# Side-chain swaps in a minibinder against an ABM domain-containing protein

The target was an ABM domain-containing protein with the sequence: MTIAGVSPGSGSQARSEQSNGGLPMKHYAMSTRTISDAINTSGLLVVAQWEAKEGEADKVAAILDSFLPEAQKDPGTKLFLIGRGKDNPAQFLFYELFQDEAAFKAHAESAYFKTYIAEQALPLLAKRERTQYTLL

The starting minibinder was: GEEVMEEVEEAIADLIKDVKDEEEFEAAQDEFEDFLKEAKKKHGLSEETLSEFRRLFSRKIYEHAVENGKVDQIFT

All structures and binding effects described here were computed, and none was measured.

## Binder helix 3 and the contacts near target R128

The first design made the swap Y62->F in binder helix 3, where tyrosine lay against target F113, K114 and A118 and hydrogen-bonded to the backbone of A108. It was predicted to diminish binding sharply, and the starting sequence remained the baseline. The complex could no longer be modelled reliably. Phenylalanine lacks only the hydroxyl, so that hydrogen bond probably anchored the ring.

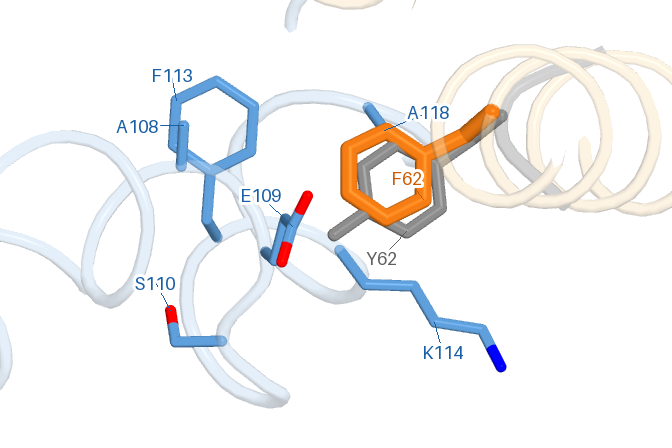
Y62->F near target A108, F113, K114 and A118, with the old side chain gray, the new one orange and target residues blue. Each close-up shows one of several predicted models, with close polar atoms joined by dashes; the description keeps to bonds found in a majority of the models.

In E6->R/E22->S, binder E6 had no lasting contact with the target, while E22 in helix 2 rested against target R128 and formed a salt bridge with it. The pair was predicted to diminish binding and was dropped. R6 also stayed clear, and S22 only grazed R128. The lost charge pair was the likelier cause, although the swaps were not separated here.

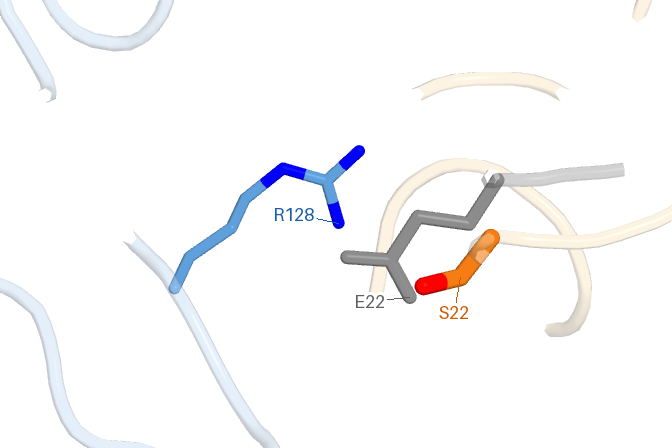
E22->S beside target R128.

R55->M/D72->A replaced a binder arginine that brushed target E119, Q120 and P123, and an aspartate paired with target R130. Predicted binding was essentially unchanged, so the baseline stood. M55 remained peripheral, A72 hardly reached R130, and binder F25 left R128. The D72 salt bridge seemed dispensable in this combination.

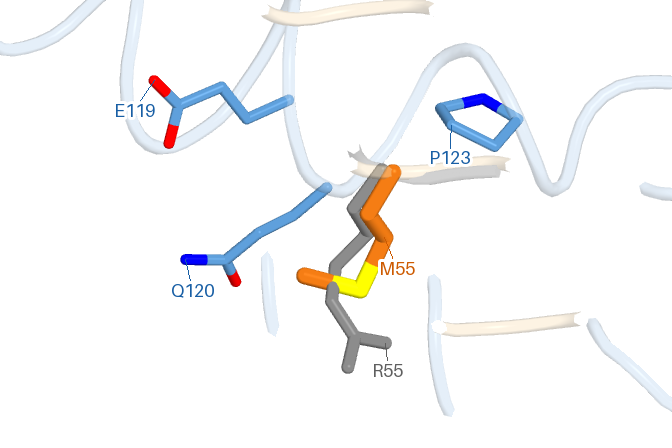
R55->M near target E119, Q120 and P123.

R59->H altered a helix 3 arginine that lay along target K114 and E119. A large drop in binding was predicted, and arginine was retained. Histidine hydrogen-bonded to E119 but missed K114, and binder S58 lost touch with P123. A shorter, mostly neutral side chain may have been a poor match for this acidic spot.

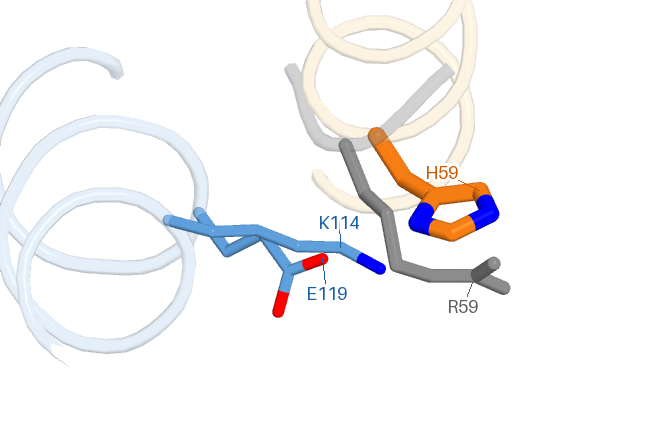
R59->H with target K114 and E119.

E22->N/F75->W changed both the binder's partner for R128 and a helix 4 ring seated on target A118 and L122. Together they were predicted to diminish binding, and neither was kept. N22 hydrogen-bonded to R128, W75 preserved the ring's contacts and added a backbone hydrogen bond to R130, and binder R59 paired with E119. These gains apparently failed to offset the missing charge at 22, the extra bulk at 75, or both.

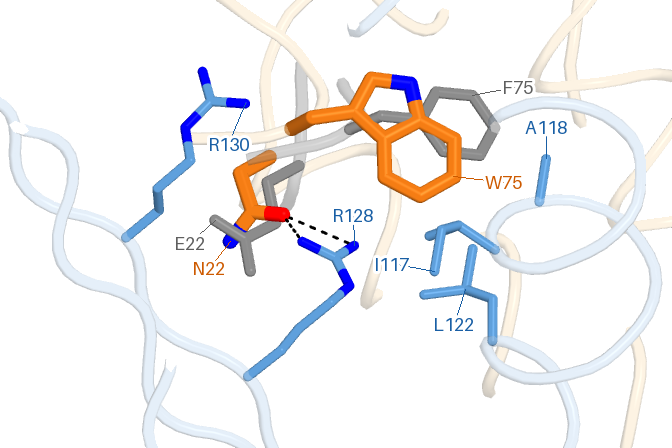
F75->W and E22->N among target I117, A118, L122, R128 and R130.

## The target helix from F104 to K114

V71->A shortened a helix 4 side chain that touched target A108. This design was predicted to boost binding and became the baseline. Alanine still met A108, while binder V66 reached E109 and the G69 backbone hydrogen-bonded to K105. Target R130 exchanged its contacts with binder D72 and T76 for a salt bridge with E22. The smaller residue probably let this end of the binder settle closer.

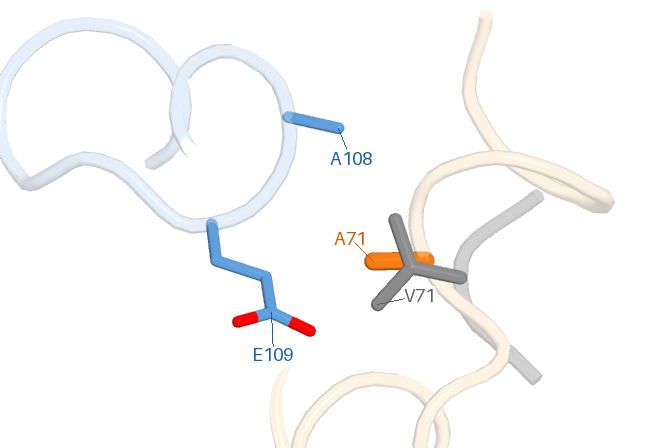
V71->A beside target A108 and E109.

E63->R reversed the charge of a helix 3 residue that leaned on target K114 and formed a salt bridge with it. The swap was predicted to diminish binding greatly and was discarded. R63 found no stable partner, plausibly because the lysine repelled it. Other contacts shifted too: binder E33 paired with K53, but F25 left L122 and S58 lost a hydrogen bond to the A118 backbone.

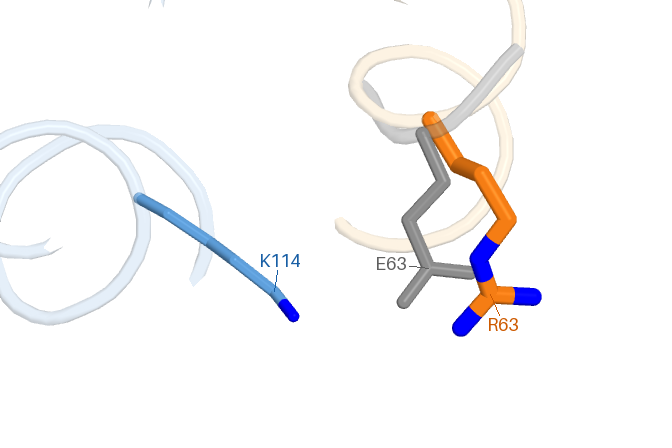
E63->R beside target K114.

V66->I/D72->E enlarged two binder residues. V66 touched target E109, and D72 by now lay against F104 and K105, forming a salt bridge with the latter. The prediction was for diminished binding, so the baseline held. Both replacements kept those contacts, and E72 added a backbone hydrogen bond to R130, but its charge approached E109 and binder F75 lost A118. Repulsion or crowding could have been responsible, with neither swap singled out.

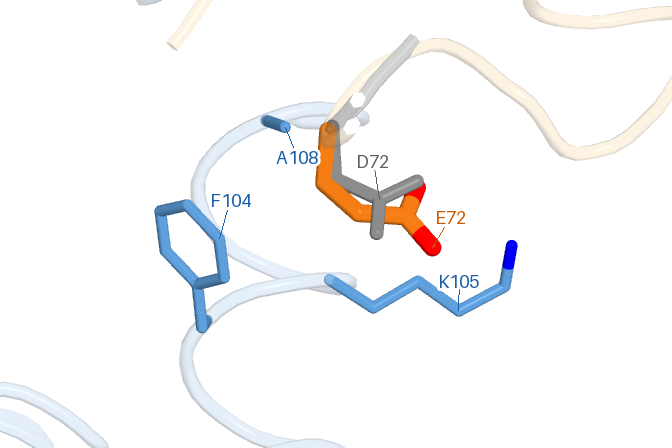
D72->E near target F104, K105 and A108.

A71->E placed an acid where the binder's alanine met target A108. Predicted binding fell steeply, and alanine stayed. E71 formed a salt bridge with K105 but also pressed against the like-charged E109, which binder V66 no longer reached. As with valine versus alanine, the site appeared to favor the smaller residue, with repulsion a likely added cost.

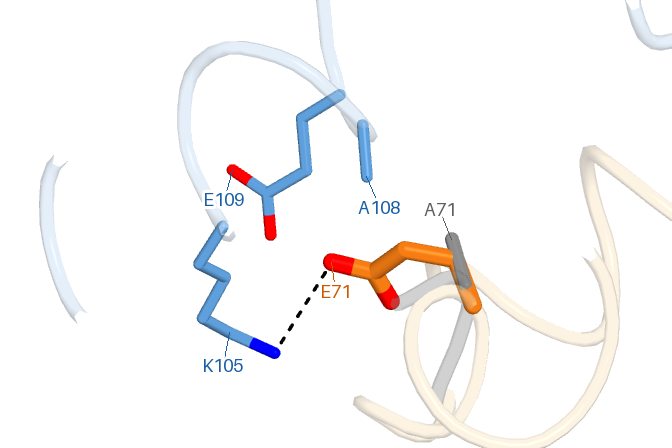
A71->E among target K105, A108 and E109.

## The surface from target F113 to R128

S58->W replaced a helix 3 serine that touched target P123 and hydrogen-bonded to the A118 backbone. It was predicted to diminish binding and was not adopted. Tryptophan covered L122 and P123, but the hydrogen bond vanished, binder F25 lost L122, and E22 lost its salt bridges to R128 and R130. The large ring probably wedged helix 2 away from the target.

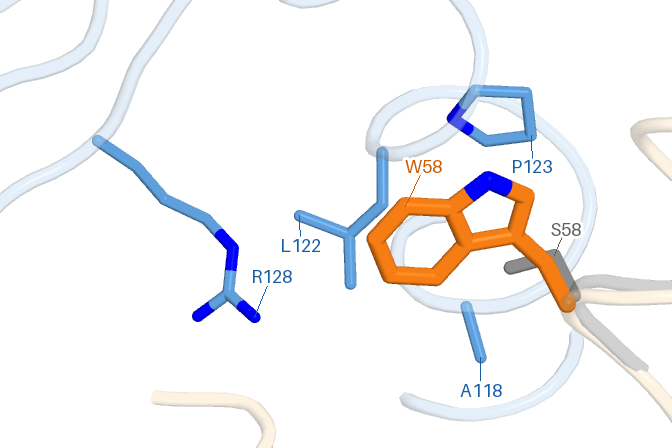
S58->W near target A118, L122, P123 and R128.

Y62->W/F75->L exchanged the binder tyrosine bonded to the A108 backbone and the phenylalanine then lying on target F113, A118 and L122. The combination was predicted to boost binding and was carried forward. W62 kept tyrosine's contacts, including the hydrogen bond, and added E109. L75 retained F113 and L122, and the backbones of binder 75 and 76 bonded to R128, although the E63 salt bridge to K114 was among the losses. Tryptophan's ring NH can donate a hydrogen bond as phenylalanine cannot, and leucine may have let the tail approach the target strand, but the gain could not be assigned to either alone.

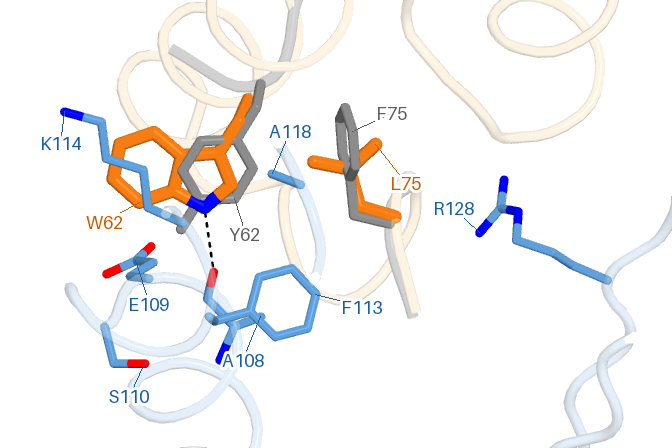
Y62->W and F75->L with target A108, E109, F113, K114, A118 and R128.

E22->S, this time alone, removed the binder glutamate paired with target R128. Binding was predicted to diminish, and glutamate was kept. Serine hydrogen-bonded to R128, but binder I74 lost its backbone bond to that residue. Neutral replacements had fared worse in every design that carried them, suggesting that the charge itself mattered.

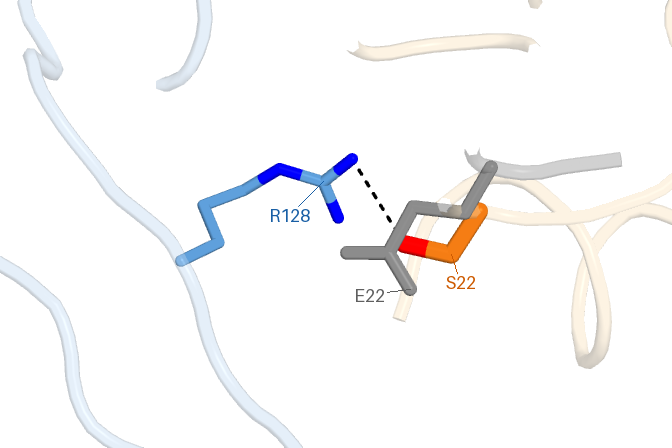
E22->S with target R128.

F25->M replaced a helix 2 ring that rested on target L122 and R128. This swap was predicted to diminish binding, leaving the baseline in place. Methionine lost L122 and scarcely met R128, while binder R55 left E119 and T76 lost a hydrogen bond to R130. Although E22 regained R130 and S58 regained A118, a flexible chain probably covered this patch less well than a flat ring.

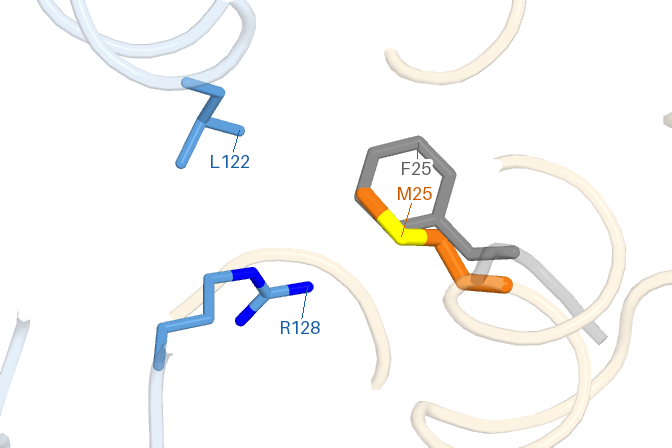
F25->M beside target L122 and R128.

## Binder helices 2 and 3

S58->G removed the side chain of a binder serine that now touched only target P123. A boost in binding was predicted, and the design became the baseline. Glycine merely skimmed A118 and E119, while binder E26 gained a salt bridge with R128. Binder R54 no longer sat near the like-charged K53, and R59 released K114. Given the tryptophan result, less bulk here probably allowed a better fit, despite glycine's usual cost to helix stability.

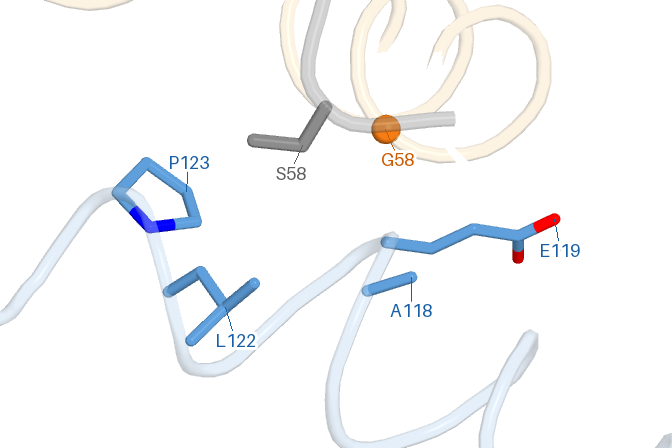
S58->G near target A118, E119, L122 and P123.

E26->D shortened the binder acid newly paired with target R128. Predicted binding stayed about level, and E26 was retained. Aspartate preserved the salt bridge, though binder L75 lost its backbone bond to R128. Either acid seemed able to reach the arginine.

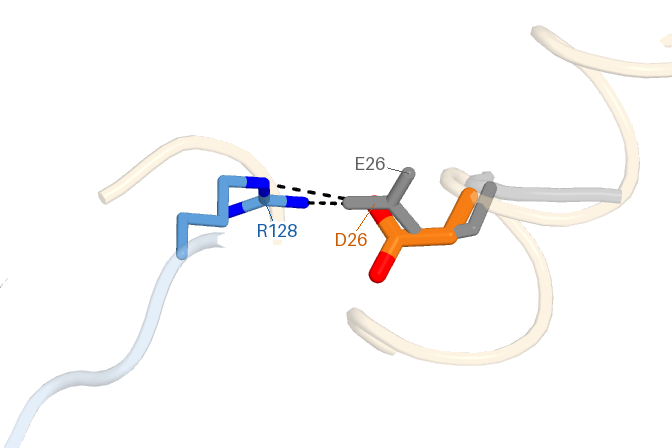
E26->D beside target R128.

H43->Y changed a helix 2 residue with no persistent target contact. It was predicted to leave binding much the same and was not carried forward. Tyrosine likewise made no lasting contact, as might be expected away from the interface.

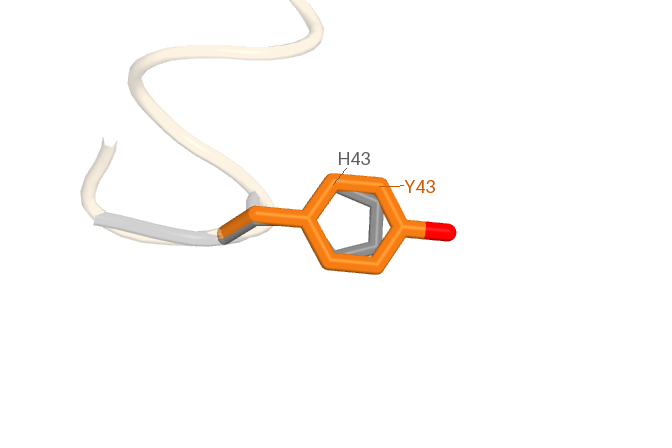
H43->Y, with no target residue close enough to be drawn.

## What the target wants from a binder

The best design carried S58->G/Y62->W/V71->A/F75->L. It was predicted to bind far better than the starting sequence, through a confidently modelled interface.

Its sequence was: GEEVMEEVEEAIADLIKDVKDEEEFEAAQDEFEDFLKEAKKKHGLSEETLSEFRRLFGRKIWEHAVENGKADQILT

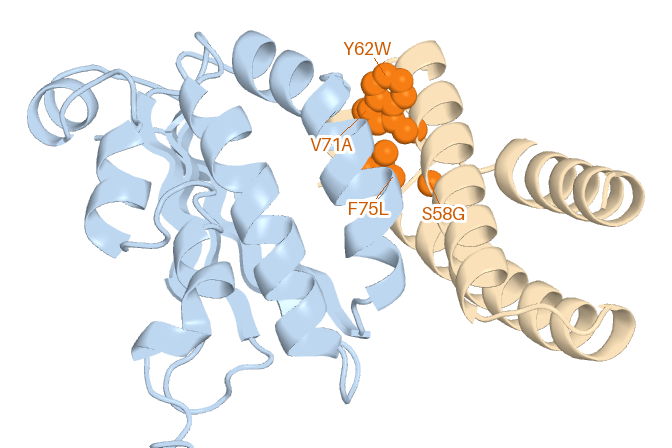
The whole final complex, with the target pale blue, the binder pale orange and side chains that differ from the start as orange spheres.

The predictions favored an aromatic hydrogen-bond donor at binder position 62, directed at the target's A108 backbone, and minimal side chains at 58 and 71. Target R128 was best met by glutamate at 22, either acid at 26 and phenylalanine at 25, which also covered L122. Leucine at 75, tested alongside W62, suited F113 and L122, while the backbone of binder residues 74 to 76 bonded to the strand bearing R128 and R130. Arginine was preferred at 59, beside E119, and glutamate at 63.

The predictions argued against removing the donor at 62, the charge at 22 or the ring at 25, and against bulk at 58, histidine at 59, a positive charge facing K114 or an acid crowding E109. A new salt bridge or hydrogen bond was not enough when the swap cost neighboring contacts.